The target is a UPF0033 domain-containing protein from Oceanospirillaceae.

Target sequence: MTSSLCHHPSPGLYSSPKTHKASVVSVQQEDKILDMTGVACPMPLLKTKLTLKGLDAGQILKVIATDSGSWRDIPKFVGNSSHRLVEQREDAGEYLFWIERGEG

Starting binder sequence: DIEIIYKLLIKFYKQVEKNPEIPVAEDLIDILEIVLEAMEKNPGELSPETLRQIINLMLEILREEEEESEEIEEMKKMVEEIMEAVEKLAQ

Predicted starting complex, target first:
């Protein structure tokens, strides 16, 4: 049994007001960047959680990490939260995440 | 040495839980739950440098609290004690 990153993001519930804009935007449309390059686990996850709490609902946080644990830990955290993982990419040893701040 | 840090973190976690009305308590709990889980899953994997970063973050959160209280000062002292233990681990 394999899990995908899309298993439980809020699919098809009553409100998807940001789907139109968030789905279309390029990876450059973020409201805040959290640079965790060179930072070891669990700091990227910890800072991601805390930084999202300081954003308004609907804002996008871009996270840049190099610790391999972040590839699974950050999407797992987002999937168990009200936040939404907009995009996840690996590029030249960097792990990139775009996370939309949920309402919770 | 790492067990001492773990025990001190548990003690601090319990102190924060006693004071849920403090504005920064939720942030401190979030940090502590992540750190304690990491230490339990992979004992000794957290480096002294990473621990120092985490402890400094908690201390910064406490120092940004504008209200003076005996509870906040006690928490600051507890976090400073944890930092001292981390620095001994780094030796």
């Amino acid at each position: 049994m394999t899990s995908s990153l899309c298993h439980h993001p809020s699919p098809g519930l009553y409100s998807s007001p940001k789907t139109h804009k968030a789905s279309v935007v390029s990876v450059q449309q973020e409201d805040k960047i959290l640079d965790m390059t060179g930072v070891a686990c669990p700091m990227p996850l910890l800072k991601t959680k805390l930084t999202l709490k300081g954003l308004d609902a609907g804002q996008i946080l871009k996270v840049i990490a190099t610790d391999s644990g972040s590839w699974r830990d950050i999407p797992k955290f987002v999937g168990n939260s009200s936040h939404r993982l907009v995009e996840q990419r690996e590029d030249a040893g960097e792990y990139l995440f775009w996370i939309e701040r949920g309402e919770g | 040495d790492i067990e001492i840090i773990y025990k001190l973190l548990i003690k601090f976690y319990k102190q924060v839980e006693k004071n849920p009305e403090i504005p920064v308590a939720e942030d401190l709990i979030d940090i502590l739950e992540i750190v304690l889980e990491a230490m339990e899953k992979n004992p000794g994997e957290l480096s002294p440098e990473t621990l120092r970063q985490i402890i400094n973050l908690m201390l910064e959160i406490l120092r940004e609290e504008e209200e003076e209280s005996e509870e906040i000062e006690e928490m600051k002292k507890m976090v400073e004690e944890i930092m001292e233990a981390v620095e001994k681990l780094a030796q």

All structures and binding outcomes here are computed predictions, not laboratory measurements.

## Trial 1: E26M+I34L

Predicted binding after E26M+I34L is worse than that of the incumbent, the best design so far, here the starting binder. Both positions sit on the binder's second helix. Glu26 forms a salt bridge with target Lys53, while uncharged Met26 finds no lasting partner. Ile34 rests against target Pro42, Leu45 and Leu46, but Leu34 keeps only Leu46. Either loss could explain the drop.

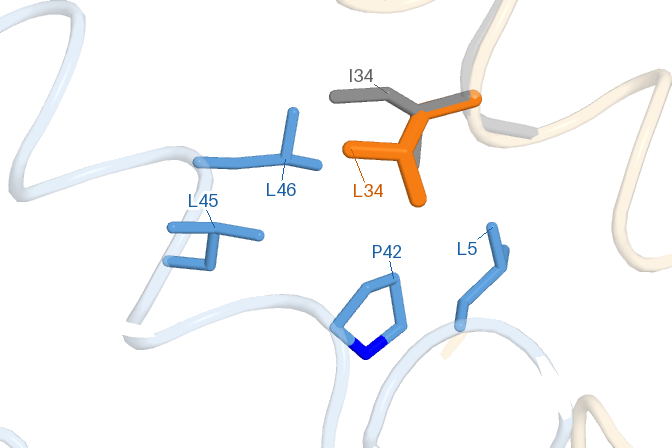
I34L near target Leu5, Pro42, Leu45 and Leu46, with the old side chain in gray, the new one in orange and target residues in blue. Only one of the repeated predictions is pictured each time, with dashes for its possible hydrogen bonds; the text counts only contacts that most of the models share.

## Trial 2: I34W+T50L

I34W+T50L appears highly detrimental to predicted binding. Thr50, on the binder's third helix, only grazes the target from Ala40 to Met43, while Ile34 is well seated. With both enlarged, the binder has no reliable modelled placement. Crowding is plausible, particularly from tryptophan's rigid rings.

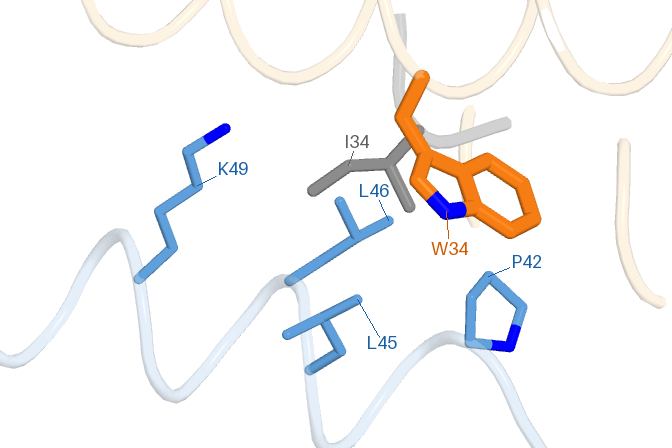
I34W with target Pro42, Leu45, Leu46 and Lys49.

## Trial 3: Q53R+I54T

For Q53R+I54T, the predicted outcome is a loss of affinity. On the incumbent's third helix, Gln53 lies against target Met43, and Ile54 covers target Pro42, Met43 and Leu46. The mutant's position is too uncertain to read contacts from. Bringing a charge and a hydroxyl to this oily patch may make it costlier to bury.

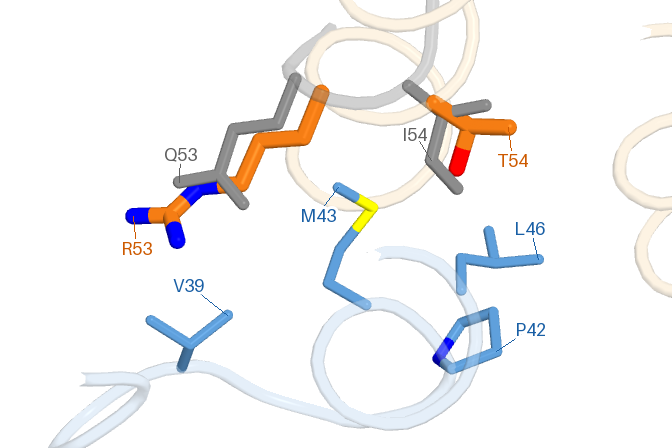
I54T and Q53R with target Val39, Pro42, Met43 and Leu46.

## Trial 4: I31F+L46K

After I31F+L46K, modelled binding is on par with the incumbent's, and the pair is not kept. On the second helix, Ile31 touches target Leu46 and Leu50, whereas Phe31 touches only Leu46. The binder's own Leu46, in a loop, gives up its contact with target Pro42 on becoming lysine.

Elsewhere, binder Asp27 and Asp30 stop packing against target Leu50 and Lys49, respectively. In exchange, binder Ala38 meets target Pro42, binder Leu57 meets target Met43, and binder Glu64 forms a salt bridge with target Lys53. The gains and losses may simply cancel.

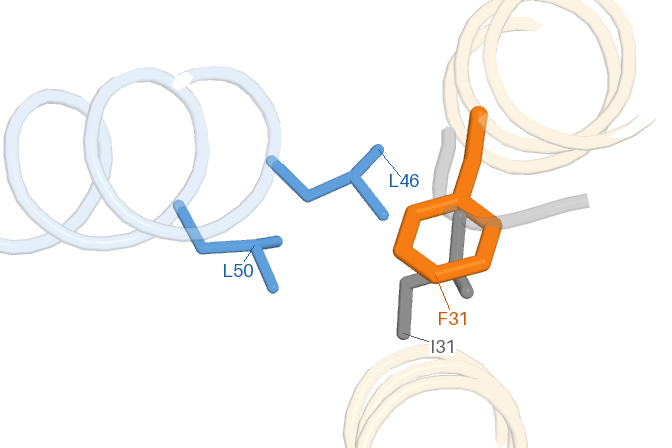
I31F with target Leu46 and Leu50.

## Trial 5: L46R+I54H

L46R+I54H looks very damaging to predicted binding. Binder Leu46 and Ile54 both touch target Pro42, and Ile54 also reaches target Met43 and Leu46. No dependable bound arrangement emerges once they are replaced. Since the previous trial tolerated a positive charge in the loop, suspicion falls more on the polar histidine ring, though neither mutation is tested alone.

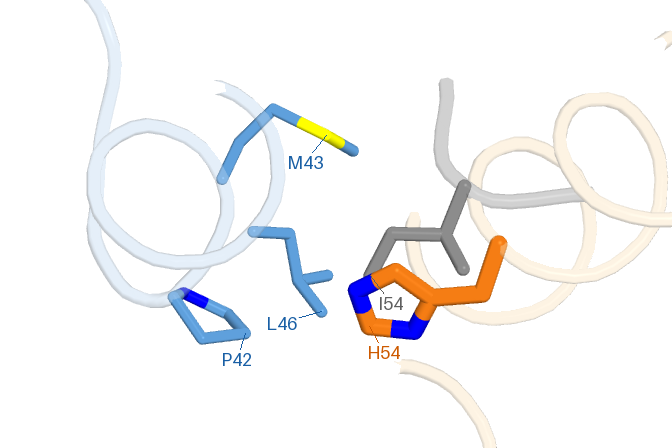
I54H with target Pro42, Met43 and Leu46.

## Trial 6: D30H

D30H brings a predicted loss of affinity. Asp30, on the binder's second helix, leans against target Lys49 and forms salt bridges with both it and target Lys53. With histidine there, the binder's placement becomes uncertain. Histidine cannot supply the negative charge, so this lone mutation suggests that pairing with the lysines matters.

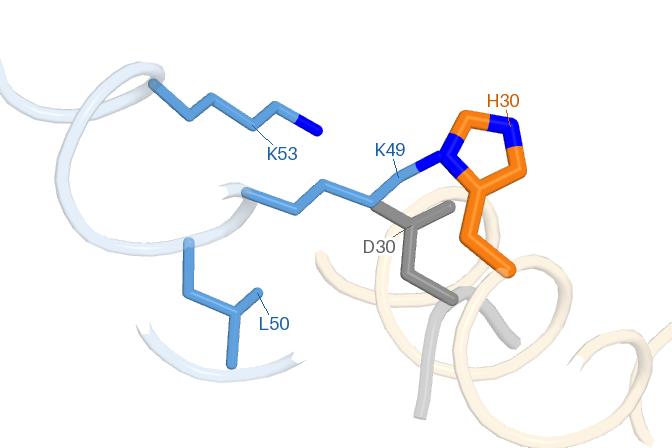
D30H with target Lys49, Leu50 and Lys53.

## Trial 7: V35L

Binding after V35L is predicted to be better than the incumbent's, and the mutation is carried forward. Val35, on the second helix, only brushes target Leu46. Leu35 has no consistent target contact, and binder Gln53 loses its hold on target Met43. The contacts do not explain the gain, which might instead arise within the binder.

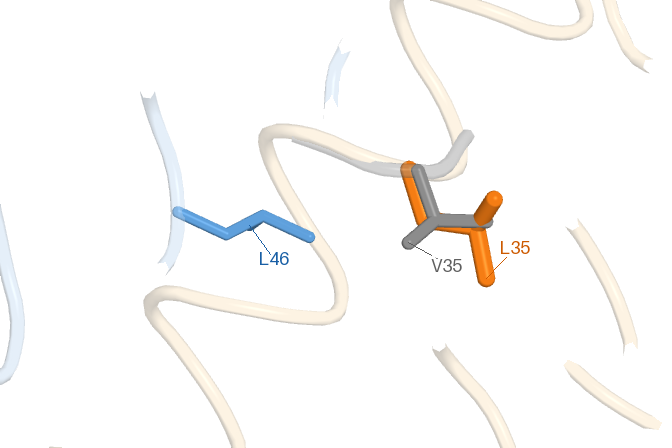
V35L with target Leu46.

## Trial 8: I34T+L46M

I34T+L46M appears detrimental to modelled binding. Thr34 keeps isoleucine's contacts with target Leu45 and Leu46 and adds a hydrogen bond to target Lys49, but lets go of target Pro42. In the binder's loop, Met46 settles against that proline, which the incumbent's leucine only skims.

Meanwhile, binder Asp30 loses both its packing and its salt bridge with target Lys49. A neutral hydrogen bond may be poor compensation for that charge pair.

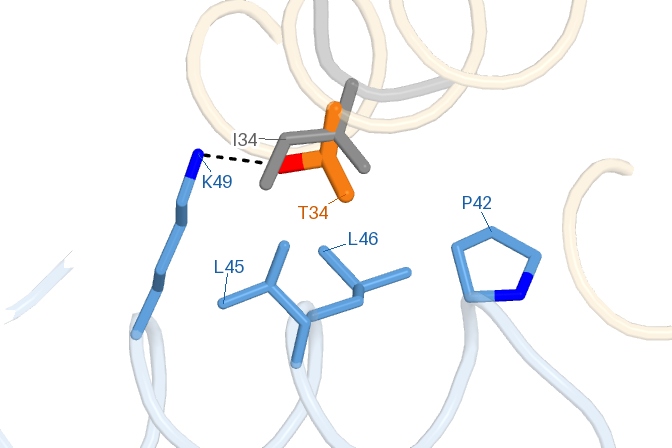
I34T with target Pro42, Leu45, Leu46 and Lys49.

## Trial 9: L35T+I54V

For L35T+I54V, the prediction is a gain of affinity, making this the new incumbent. Thr35 lightly touches target Pro42 and Leu46, where leucine had no steady contact. Val54 retains target Met43 but gives up isoleucine's contacts with target Pro42 and Leu46.

Nearby, binder Gln53 regains target Met43 and binder Leu57 packs against target Leu50, while binder Glu26 and Ile34 stop packing against target Lys53 and Pro42, respectively. The smaller side chains may let the helices settle more comfortably, but neither mutation can take the credit alone.

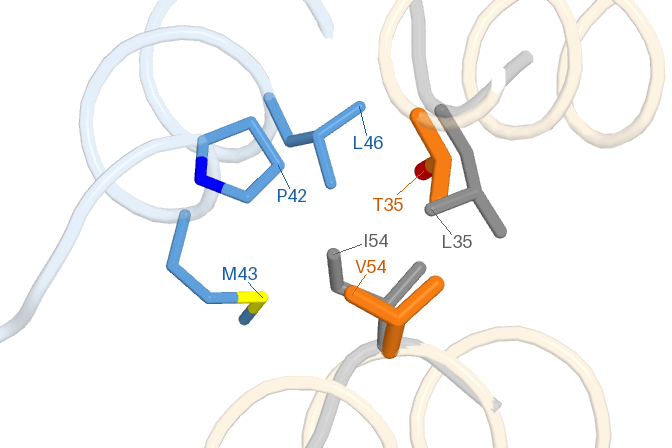
I54V and L35T with target Pro42, Met43 and Leu46.

## Trial 10: E26Y+V54L

With E26Y+V54L, computed binding is far worse than the incumbent's. Tyr26 forfeits glutamate's salt bridge to target Lys53 and finds no replacement. Leu54 adds target Pro42 to the Met43 contact that valine makes.

Binder Ile34 also gains target Pro42 but loses target Leu45, and binder Ala38 and Leu46 both come off the proline. The missing charge, the rearranged packing or both could be responsible.

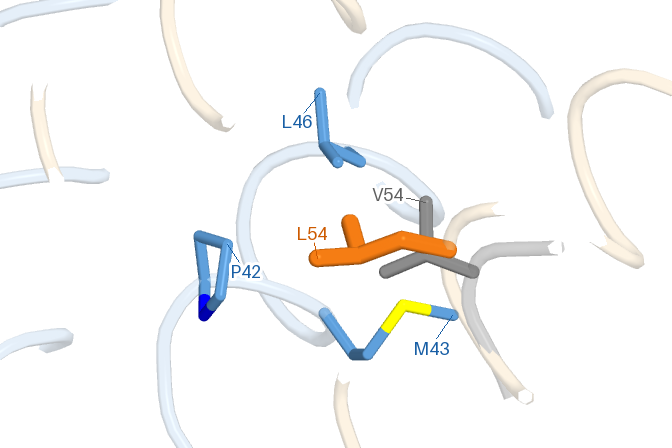
V54L with target Pro42, Met43 and Leu46.

## Trial 11: D30H+I31S

D30H+I31S is predicted to be severely detrimental to binding. His30 lies against target Lys49 and hydrogen bonds to it, but aspartate's salt bridges to target Lys49 and Lys53 are gone. Small, polar Ser31 hardly reaches target Leu46 and Leu50, which isoleucine covers.

New packing by binder Asp27, Val54 and Leu57, on target Lys53, Pro42 and Leu46 respectively, does not rescue the design. D30H is already unfavorable alone in an earlier incumbent, and exposing the leucines probably adds to the cost.

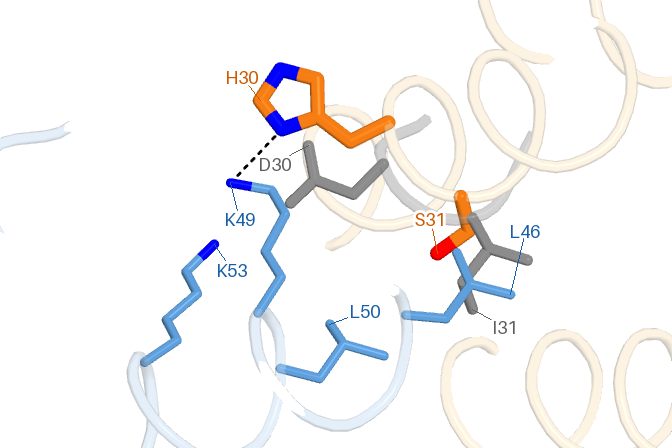
D30H and I31S with target Leu46, Lys49, Leu50 and Lys53.

## Trial 12: I31L

The predicted result of I31L is a large loss of affinity. Leu31 touches target Leu46 and Leu50 just as isoleucine does, and binder Val54 and Ile61 even gain contacts with target Leu46 and Leu50, respectively. These contacts leave the drop unexplained. Leucine is the same size as isoleucine but branches farther from the backbone, so precise shape may matter here.

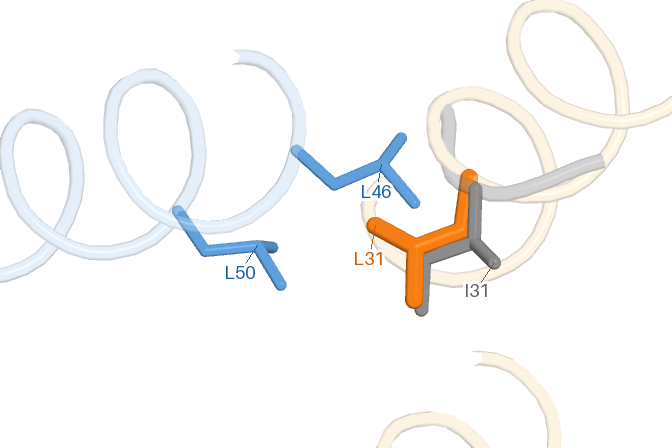
I31L with target Leu46 and Leu50.

## Trial 13: D27E+I31R

Predicted binding after D27E+I31R falls far below the incumbent's. Asp27, on the second helix, rests on target Leu50 and forms a salt bridge with target Lys53, while Ile31 covers target Leu46 and Leu50. The mutant cannot be placed with confidence. Glutamate preserves the negative charge, so the likelier cause is arginine, which brings a positive charge to leucines flanked by lysines.

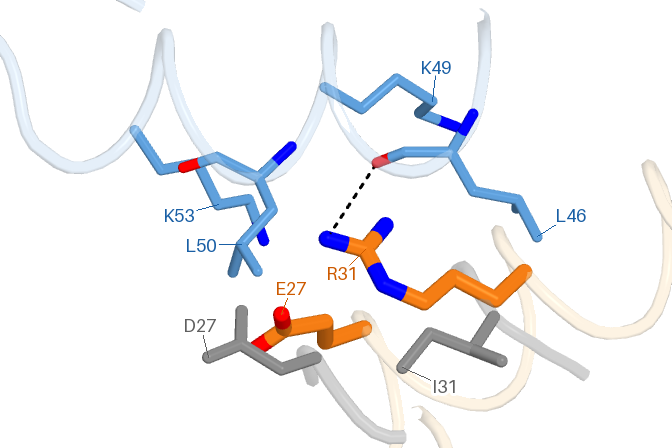
I31R and D27E with target Leu46, Lys49, Leu50 and Lys53.

## Trial 14: A38S+L57Q

A38S+L57Q appears inconsequential for predicted binding, so the incumbent stays. Ser38, on the second helix, sits against target Pro42 as alanine does. On the third helix, Gln57 keeps leucine's contact with target Leu50 and trades packing on target Lys47 for a hydrogen bond to it. Binder Ile34 also regains target Pro42. These polar replacements may be tolerated because the contacts are either preserved or exchanged.

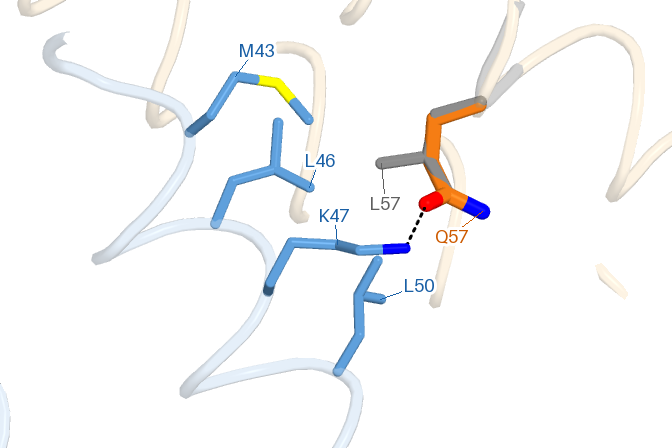
L57Q with target Met43, Leu46, Lys47 and Leu50.

## Trial 15: D27N+I31V

D27N+I31V yields a predicted gain of affinity, and both mutations are carried forward. Asn27 stays against target Leu50, with a hydrogen bond to target Lys53 replacing aspartate's salt bridge. Val31 keeps target Leu46 but no longer reaches Leu50, and binder Leu57 gains a contact with target Leu46.

A neutral amide may be easier to bury beside a leucine, and valine may make room for the neighboring helix. The pair does not reveal which mutation helps.

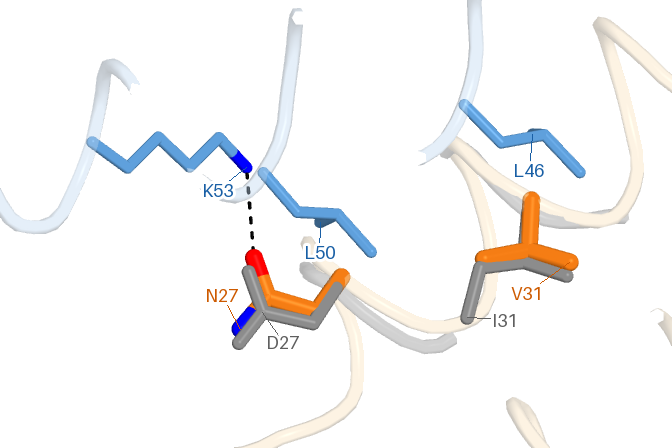
D27N and I31V with target Leu46, Leu50 and Lys53.

## Trial 16: D30N+I34P

After D30N+I34P, modelled binding is much worse than the incumbent's. Asn30 loses aspartate's salt bridges to target Lys49 and Lys53 and only grazes the surface. Pro34 still touches target Leu45 and Leu46, as isoleucine does, but binder Val31 slips off target Leu46. Proline lacks the backbone hydrogen that a helix needs for bonding, so distortion may compound the loss of charge.

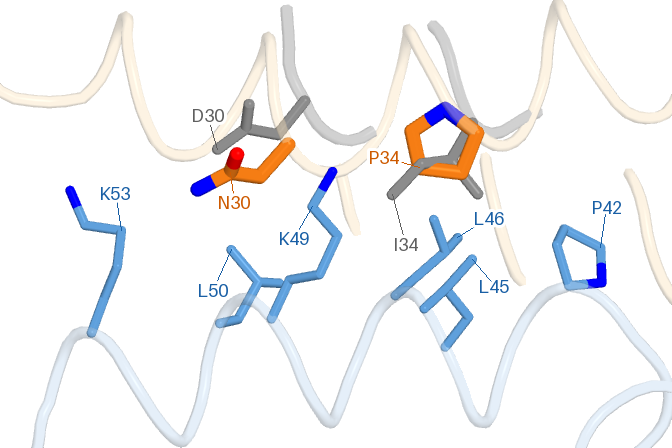
I34P and D30N with target Pro42, Leu45, Leu46, Lys49, Leu50 and Lys53.

## What this target wants

The best design overall comes from trial 15 and differs from the start by D27N+I31V+V35T+I54V. Its modelled interface is confident, and its predicted binding is far better than the starting binder's.

Final binder sequence: DIEIIYKLLIKFYKQVEKNPEIPVAENLIDVLEITLEAMEKNPGELSPETLRQVINLMLEILREEEEESEEIEEMKKMVEEIMEAVEKLAQ

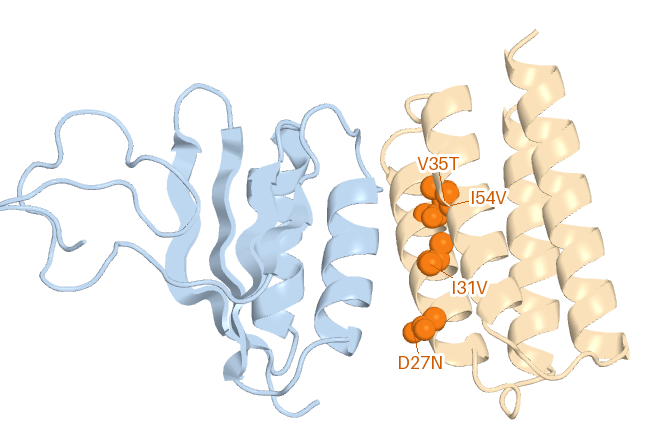
The whole final complex, with the target in pale blue, the binder in pale orange and side chains that differ from the start as orange spheres.

The predictions favor a compact hydrophobic surface over target Pro42, Met43, Leu45, Leu46 and Leu50. Binder Val31 and Ile34 meet target Leu46, with Ile34 also covering Leu45. Binder Ala38 and Leu46 meet the target's proline, Gln53 and Val54 its methionine, and Leu57 spans target Leu46, Lys47 and Leu50. Small Thr35 accompanies an improvement, though its role is unclear.

Beside that patch, the predictions favor acidic partners for the target's lysines: binder Asp30 for Lys49 and Lys53, and binder Glu26 for Lys53. Every design that removes either charge fares worse, although only position 30 is tested alone. A neutral hydrogen-bonding side chain suits binder position 27, and positions 38, 46 and 57 can accept polar residues in some combinations.

The predictions argue against leucine at binder position 31. On the weaker evidence of paired mutations, they also disfavor serine or arginine there, polar residues or leucine at 54, and replacing Ile34. Above all, they favor fit over bulk: all three hydrophobic positions that change in the final design end up smaller.